What Makes a Nanobody Better Against a Bacteroidia Thioredoxin Domain-Containing Protein

The target is a thioredoxin domain-containing protein from Bacteroidia.

Target sequence: MKKLAFILGILLSVNIAYAGDGKQLAIGDKAVHTDVKMKDVSGAEISLSDASKENGLLVMFSCNTCPFVVAWEDRFNEVKEWADNNEVGMIVLNSNYQERDGADSFDEMKKKAEAEGYNFNYVVDKDSKIANAFGGQTTPHVFLFDGDMKLAYKGAIDDNYKDAEGVKQAYLKEALVSLGNDKNIAIAETKPLGCGIKRKVD

Starting nanobody, numbered straight along the chain: QVQLVESGGGLVQAEGSLRLSCLVSGDTDDWILLGWYRQAPGKQREFVARIRFSGKIKYADSVRGRFTISKDNSKKTLYLQMGSLQPEDTAVYYCRLIGLEDYWGQGTQVTVSS

Computed backbone of the complex, before any changes:
């Protein structure tokens, strides 16, 4: 009888493999875990709430050695300036749990921040807690929350990781300016591009 | 597959000049950064200079104003023009290409005599 073959856990096993994909915050969702303190490269303990400003908070998942981070990082300090000009906070999270004893150690984060002159908070997302709760996928991956801490934009910084002068769609800049002017964000979601976050599974 | 071959190292007196070359071959369509690193005996490898796909250049503070990085796309060659050389510039110099993969050359020795 073919009935047992159709109820075999084969389909359940395949479904289990896909079950983790649908947990990303949607536009309009509230930020979660906003009071969790994270260690910044300065030595301070910073939460999402501490980093937020009147018009919202930009959360960016990043790391030390991902080639897409290396490519986009010549814009990171400008991103901070755009956020500041629009009264939006900025906090950058290293969620690479699997690399915490090596390339993404706290000491290597301090070295990276000093070498590149980061003008923003760069914190350890311990156990990938924030990345897992937000459904962060790549480095870089941005999540922009409005003044009510509701997700207003998620995705890429812009459409050209290799060449800042060749950017044709400045997704994040436009979203920040729209928030600062109390206007709707025209493009609320884009596809992130980067290295997979080396997260803690579970 | 990308290959990087450095040349132009040698012995030079202090205050002298030297030009290093790095021939880049293979499929480099996804390159992001080309750069020079160096390693003195008993020390960790350190950044010297880099050039981005966009043309933006960065130097280590210790070489700024003395070294010039450039590339010639027609020759597929990265250069490091080193001037005002000092004994502390003595090291093996490595070419690096960062793309979706990370590639290193085998290095070329630079020795600056006092």
């Amino acid at each position: 009888m073919k009935k047992l073959a159709f109820i075999l856990g084969i389909l359940l096993s395949v479904n289990i493999a896909y079950a983790g994909d649908g947990k990303q915050l949607a536009i309009g969702d509230k930020a979660v875990h906003t009071d969790v303190k994270m260690k910044d490269v300065s030595g301070a303990e910073i939460s999402l709430s501490d980093a937020s400003k009147e018009n919202g908070l930009l959360v960016m998942f990043s790391c030390n050695t991902c080639p897409f981070v290396v490519a986009w990082e010549d814009r990171f300090n400008e991103v901070k300036e755009w956020a500041d000009n629009n009264e939006v906070g900025m906090i950058v999270l290293n969620s690479n749990y699997q690399e915490r004893d090596g390339a993404d150690s706290f000491d290597e984060m301090k070295k990276k921040a000093e070498a590149e002159g980061y003008n923003f908070n760069y914190v350890v997302d311990k156990d990938s807690k924030i990345a897992n709760a937000f459904g962060g996928q790549t480095t870089p991956h941005v999540f922009l929350f409005d003044g009510d801490m509701k997700l207003a934009y998620k995705g890429a910084i812009d459409d050209n990781y290799k060449d800042a002068e060749g950017v044709k769609q400045a997704y994040l800049k436009e979203a920040l300016v729209s928030l600062g002017n109390d206007k709707n964000i025209a493009i609320a979601e884009t596809k992130p591009l980067g290295c997979g976050i080396k997260r803690k599974v579970d | 597959q990308v290959q990087l071959v450095e040349s132009g190292g040698g012995l030079v007196q202090a205050e002298g000049s030297l030009r290093l070359s790095c021939l880049v071959s293979g499929d480099t369509d996804d390159w992001i950064l080309l750069g020079w690193y160096r390693q003195a005996p008993g020390k960790q490898r350190e950044f010297v200079a880099r050039i981005r796909f966009s043309g933006k250049i960065k130097y280590a503070d210790s070489v700024r104003g003395r070294f010039t990085i450039s590339k010639d796309n027609s020759k597929k060659t990265l250069y490091l023009q080193m001037g005002s050389l000092q004994p502390e510039d003595t090291a093996v110099y490595y070419c690096r290409l960062i793309g979706l993969e990370d590639y290193w050359g085998q290095g070329t020795q630079v020795t600056v005599s006092s």

Every structure and every outcome below is computed, not measured, so experiments could tell a different story.

1. Arg52Lys and Phe53Tyr go into the starting design together, both in CDR2. Is this binder a worse binder after the two mutations than the running best is? Prediction: Yes, it binds far worse, and the start remains the running best. Before the change, binder Arg52 hydrogen-bonds to the backbone of target Val70 and Ala71 and lies against Asp74, while Phe53 rests on Lys162 and Asp163. Afterwards the model finds no dependable placement, so there are no new contacts to read. One inference is that lysine keeps the charge but lacks arginine's broad end group, which can serve several partners at once. The pair does not show which mutation matters more.

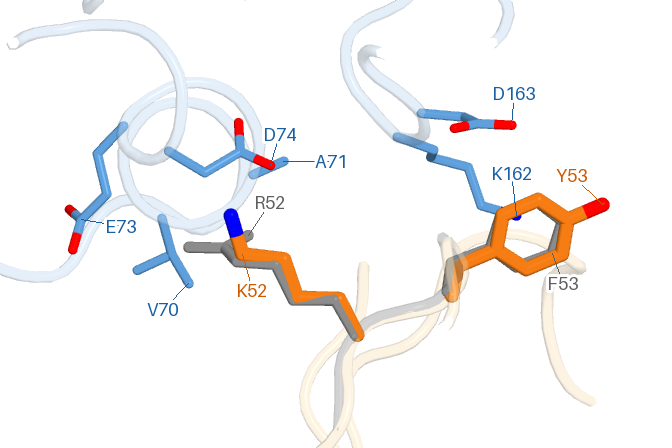
Close-up of Arg52Lys and Phe53Tyr laid onto the earlier design's pose, with old side chains gray, new ones orange and target Val70, Ala71, Glu73, Asp74, Lys162 and Asp163 blue. These views use one predicted model apiece and draw its polar contacts as dashes; only those that persist from model to model count as bonds in the text.

2. Leu33Asn in CDR1 joins Arg50Leu in CDR2. In terms of binding, is this variant an improvement or a regression over the running best? Prediction: A regression, and a large one; the start is still the design to build on. In the start, Leu33 sits against target Val70, and Arg50 forms a salt bridge with target Glu116. The double mutant has no trustworthy pose. Leucine carries no charge, so a likely factor is that Glu116 loses its partner, though the share due to Leu33Asn stays unknown.

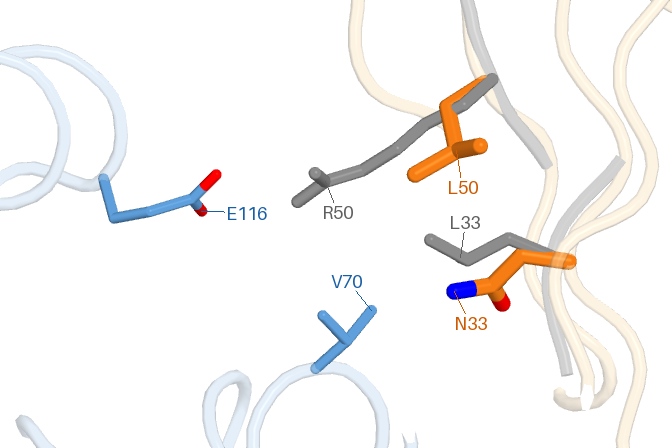
Close-up of Leu33Asn and Arg50Leu laid onto the earlier design's pose, beside target Val70 and Glu116.

3. Arg52Ser and Lys58Arg, both in CDR2, are the next pair. Answer with up, down, or flat: how does this variant affect binding? Prediction: Down, by a wide margin, so the start carries forward again. Arg52 has the Val70, Ala71 and Asp74 contacts already described; Lys58 hydrogen-bonds to the backbone of target Ala115 and pairs with Glu116. The model cannot place the new binder reliably. Lys58Arg preserves a positive charge, whereas Arg52Ser swaps a long charged side chain for a short neutral one. That makes position 52 the likelier source of trouble, but this is an inference.

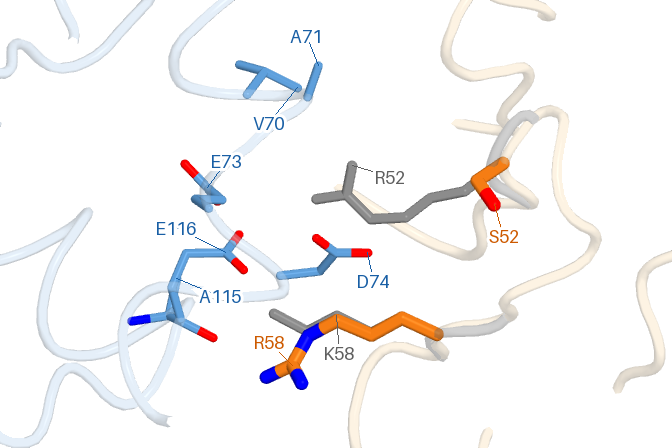
Close-up of Arg52Ser and Lys58Arg laid onto the earlier design's pose, beside target Val70, Ala71, Glu73, Asp74, Ala115 and Glu116.

4. Two small trims come together: Ile32Val in CDR1 and Ser54Ala in CDR2. Is the binder a worse one with them than the running best is? Prediction: Yes, far worse, and the start keeps its place. Ile32 nestles against target Pro67, Ala71 and Tyr161, and Ser54 touches Asp163. Valine is slightly smaller than isoleucine, and alanine lacks serine's hydroxyl. No firm pose emerges for the variant, and the old contacts alone do not explain why such modest changes cost so much.

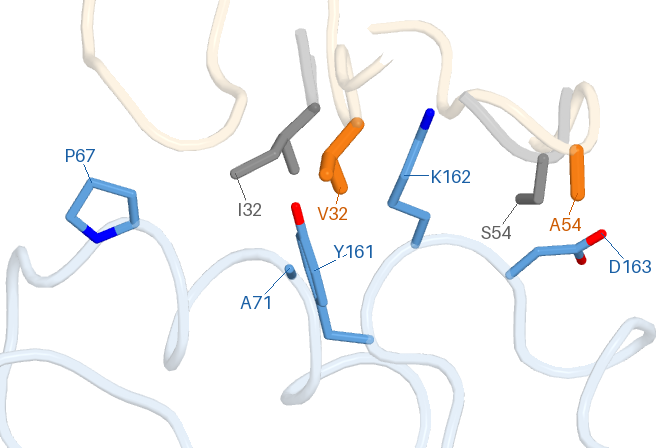
Close-up of Ile32Val and Ser54Ala beside target Pro67, Ala71, Tyr161, Lys162 and Asp163.

5. Lys56Arg in CDR2 is paired with Gly99Ala in CDR3. Is this variant an improvement or a regression over the running best? Prediction: An improvement, and this design becomes the running best. Lys56 has a salt bridge with target Asp74. Arg56 keeps it, adds a hydrogen bond to Asp74's backbone, lies against that residue and also pairs with Glu165. Residue 99 only grazes Pro67, before and after. The likely gain is arginine's larger charged end meeting two acids, although Gly99Ala is not tested separately.

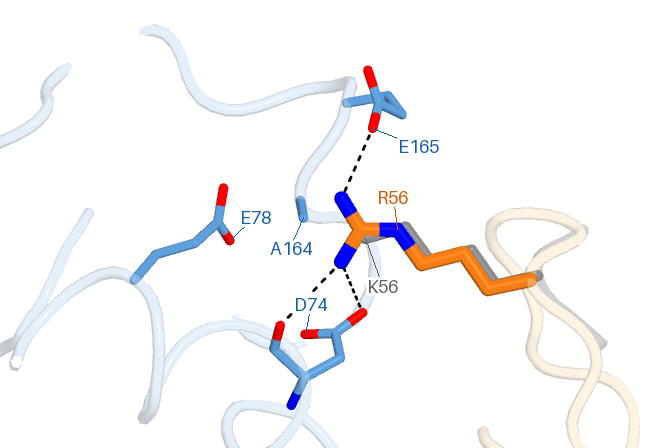
Close-up of Lys56Arg beside target Asp74, Glu78, Ala164 and Glu165.

6. Arg52His in CDR2 now meets Ala99Leu in CDR3. Up, down, or flat: how does the variant affect binding? Prediction: Down, and far down; the design with Arg56 and Ala99 stays in front. In that design Arg52 reaches the backbone of Val70 and Ala71, touches Asp74 and also forms a salt bridge with target Glu73. With His52 and Leu99 the complex has no reliable pose. Histidine is shorter and mostly uncharged at neutral pH, so it is probably a poor stand-in beside these acids. Whether the bulkier Leu99 adds to the harm cannot be separated.

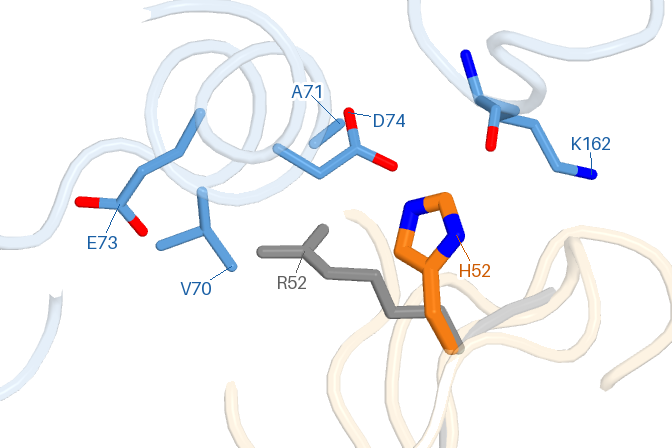
Close-up of Arg52His laid onto the earlier design's pose, beside target Val70, Ala71, Glu73, Asp74 and Lys162.

7. Asp30Asn and Ile32Val both fall in CDR1. Is this binder a worse binder after them than the running best is? Prediction: Yes, it binds far worse, and nothing is carried forward. Asp30 lies at the edge of the contact with target Lys162, while Ile32 sits against Pro67, Ala71 and Tyr161. Asparagine removes a negative charge near that lysine, and valine trims the greasy contact. The model gives no settled arrangement for the pair, and the contacts do not show which loss counts.

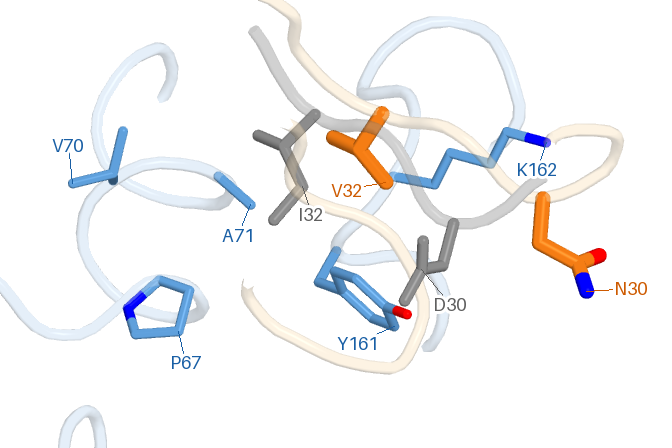
Close-up of Asp30Asn and Ile32Val beside target Pro67, Val70, Ala71, Tyr161 and Lys162.

8. Arg52Ser returns, this time with Arg56Ser, also in CDR2. In terms of binding, an improvement or a regression over the running best? Prediction: A regression, again a large one, and the running best is unchanged. Arg52 serves Val70, Ala71, Glu73 and Asp74; Arg56 serves Asp74 and Glu165. Both become short and neutral, and the predicted complex loses any dependable pose. Removing two positive charges from an acidic patch of the target is the plausible reason.

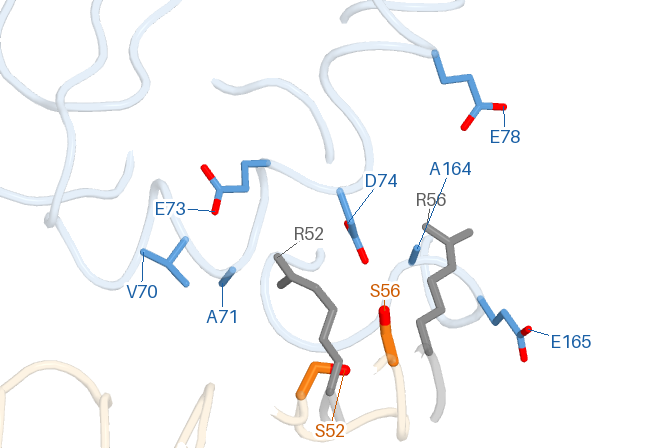
Close-up of Arg52Ser and Arg56Ser beside target Val70, Ala71, Glu73, Asp74, Glu78, Ala164 and Glu165.

9. Arg50His in CDR2 comes with Ala99Ile in CDR3. Up, down, or flat? Prediction: Down, by a large amount, so the running best holds. This time the contacts can be read. Arg50's salt bridge with target Glu116 disappears, and His50 has no lasting contact with the target. Ile99 only brushes Pro67, just as Ala99 does. Binder Asp30 gains a salt bridge with Lys162, yet the design still falls. The lost charge pairing at Glu116 is the likeliest cause.

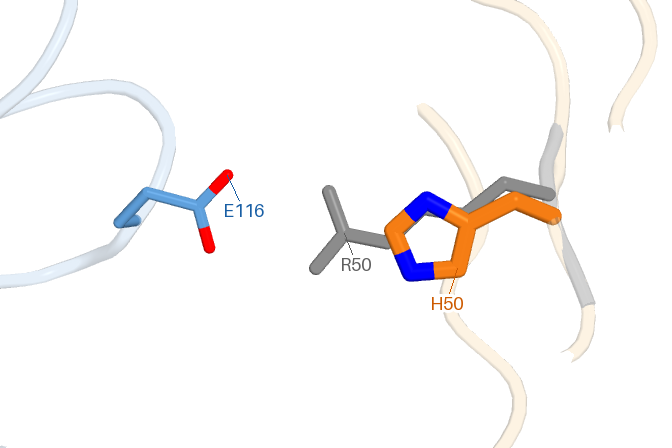
Close-up of Arg50His beside target Glu116.

10. Asp29Ser in CDR1 and Asp102Tyr in CDR3 arrive together. Is the binder worse with them than the running best is? Prediction: No, it binds better, and both mutations are carried forward. Residue 29 hydrogen-bonds to target Lys162 through its own backbone, and that survives the change to serine. Asp102 has no stable contact with the target, whereas Tyr102 hydrogen-bonds to the backbone of Thr65 and lies on Pro67. An aromatic ring suits a proline surface, so Tyr102 probably contributes, though the pair is not split.

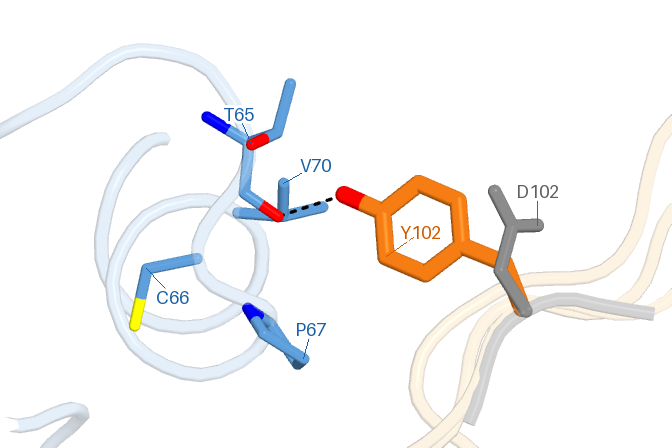
Close-up of Asp102Tyr beside target Thr65, Cys66, Pro67 and Val70.

11. Arg50Lys in CDR2 is combined with Tyr102Val in CDR3. Is this variant an improvement or a regression over the running best? Prediction: A regression, plain but not among the large ones; Arg50 and Tyr102 stay. Lys50 keeps the salt bridge with target Glu116. Val102, however, loses the contacts with Thr65 and Pro67. Elsewhere Arg52 gains a hydrogen bond to Ala71's backbone and Arg56 a salt bridge with Glu78, without rescuing the design. Valine has neither ring nor hydroxyl, which may explain the drop.

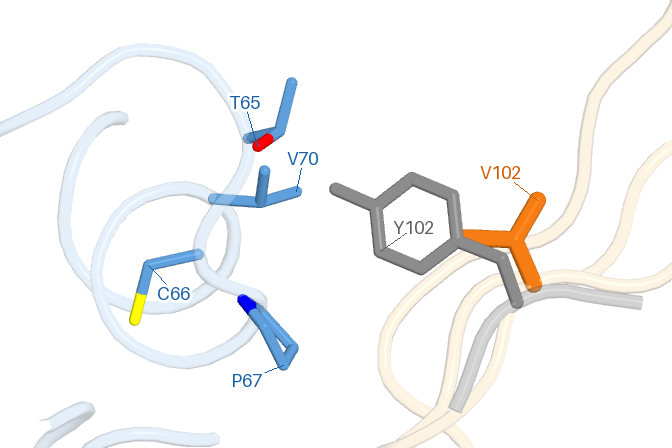
Close-up of Tyr102Val beside target Thr65, Cys66, Pro67 and Val70.

12. Leu33Glu in CDR1 joins Lys58Arg in CDR2. Up, down, or flat: what happens to binding? Prediction: Up, and this becomes the running best. Residue 33 has only a marginal contact with target Val70, whether leucine or glutamate. Lys58's hydrogen bond to Ala115's backbone gives way to Arg58 lying on Ala115 and pairing with Glu116. Arg52 shifts too, gaining salt bridges with Glu73 and Asp74 while losing its hydrogen bond to Val70's backbone; Ile32 lets go of Tyr161. The added charge pairing likely helps, but Leu33Glu's share is unknown.

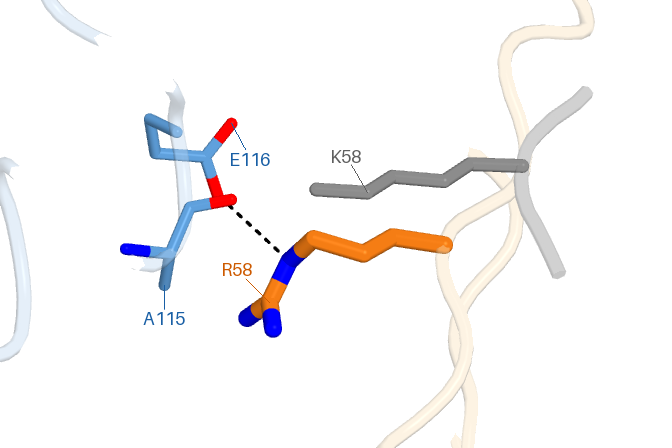
Close-up of Lys58Arg beside target Ala115 and Glu116.

13. Glu33Asp in CDR1 accompanies Arg52Lys in CDR2. Is this a worse binder than the running best is? Prediction: Yes, far worse, and the running best stands. Arg52 now pairs with target Glu73, Asp74 and Glu116, despite lying near the like-charged Lys112; Glu33 barely meets Val70. Both mutations preserve charge, yet the model has no confidence in where the new binder sits. As before, lysine may be unable to serve as many partners as arginine, though Glu33Asp could also contribute.

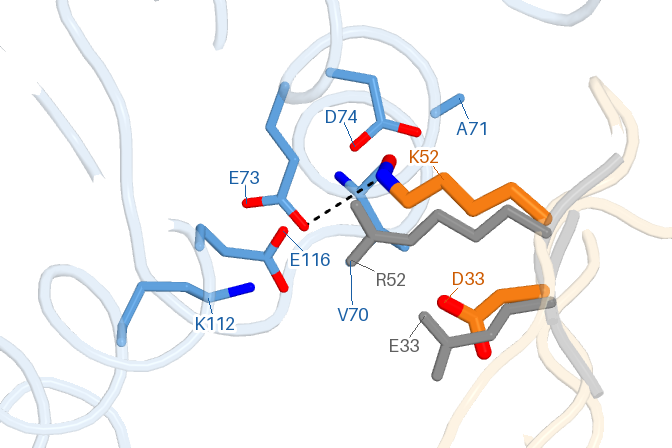
Close-up of Glu33Asp and Arg52Lys beside target Val70, Ala71, Glu73, Asp74, Lys112 and Glu116.

14. Ser29Phe in CDR1 comes with Tyr102Asp in CDR3. Relative to the running best, an improvement or a regression? Prediction: A regression, and a large one, so Ser29 and Tyr102 remain. Phe29 keeps the backbone hydrogen bond to target Lys162. Asp102 loses Tyr102's hydrogen bond to Thr65's backbone and its contact with Thr65 and Pro67. A small charged side chain cannot replace an aromatic ring on proline, which is a probable reason; any harm from the bulk of Phe29 is not isolated.

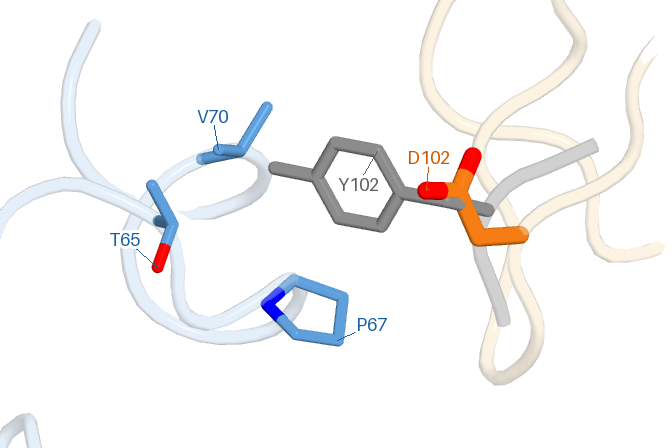
Close-up of Tyr102Asp beside target Thr65, Pro67 and Val70.

15. Arg50Asn and Arg52Asn change two CDR2 arginines at once. Up, down, or flat? Prediction: Down, by a large margin, and the running best is kept. Arg50 pairs with target Glu116, and Arg52 with Glu73, Asp74 and Glu116. Asparagine is polar but neutral and shorter, and the double mutant yields no dependable pose. Losing two positive charges opposite these acids is the likely explanation, with the two positions' shares unresolved.

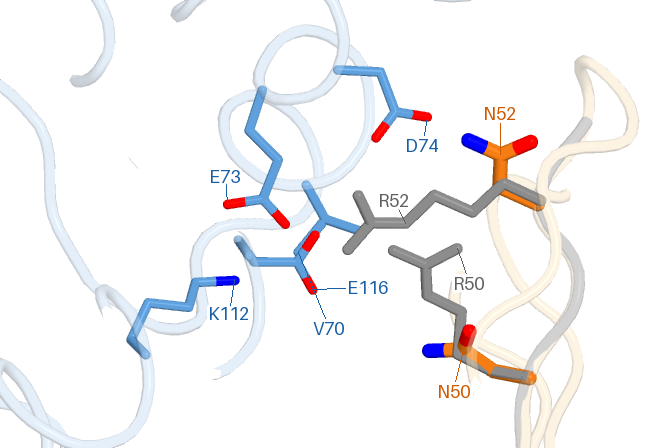
Close-up of Arg50Asn and Arg52Asn laid onto the earlier design's pose, beside target Val70, Glu73, Asp74, Lys112 and Glu116.

The overall best is the design from paragraph 12, carrying Asp29Ser, Leu33Glu, Lys56Arg, Lys58Arg, Gly99Ala and Asp102Tyr, and predicted to bind far better than the start: QVQLVESGGGLVQAEGSLRLSCLVSGDTSDWIELGWYRQAPGKQREFVARIRFSGRIRYADSVRGRFTISKDNSKKTLYLQMGSLQPEDTAVYYCRLIALEYYWGQGTQVTVSS

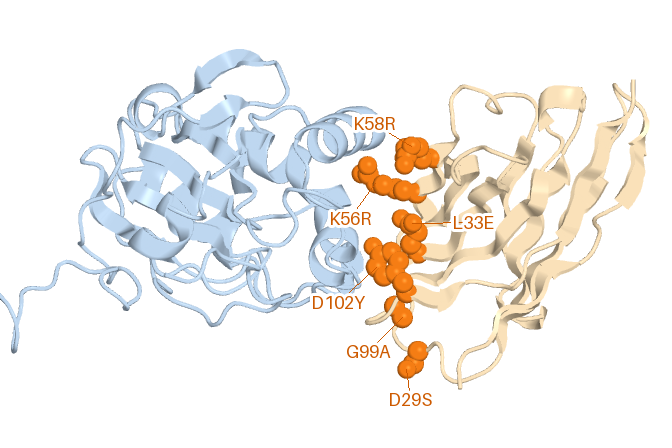
The whole final complex, with the target pale blue, the binder pale orange and the side chains that differ from the start shown as orange spheres.

What does this target want from a binder? The predictions favor positive charge in CDR2, facing the target's acids. Arg50 pairs with Glu116, and Arg52 with Glu73, Asp74 and Glu116. Every design that replaces Arg52 falls far, even with lysine, though always alongside a second mutation. At position 50, lysine keeps the salt bridge and comes with a smaller loss than leucine, histidine or asparagine, again in mixed company. Arginine is favored at 56, near Asp74, and at 58, near Ala115 and Glu116, but Arg58 does not rescue a design that lacks Arg52.

Around Pro67 the predictions favor greasy and aromatic side chains. Ile32 and Ile98 lie on Pro67 and Val70, Leu100 covers Phe68, and Tyr102 meets Thr65 and Pro67. Valine at 32 appears only in designs that fall far, and valine or aspartate at 102 loses the tyrosine's contacts. Ile98 and Leu100 are never varied, so their importance is inferred from position alone. Phe53 on Lys162 and Asp163, and Ser54 near Asp74, also look worth keeping, on the evidence of one paired test each.

Other positions call for caution. Ser29 works through its backbone, so its side chain matters less clearly. Glu33 and Ala99 belong to improved designs, but their own effects are never isolated. The predictions advise against short or neutral replacements for the CDR2 arginines, and against giving up the tyrosine at 102.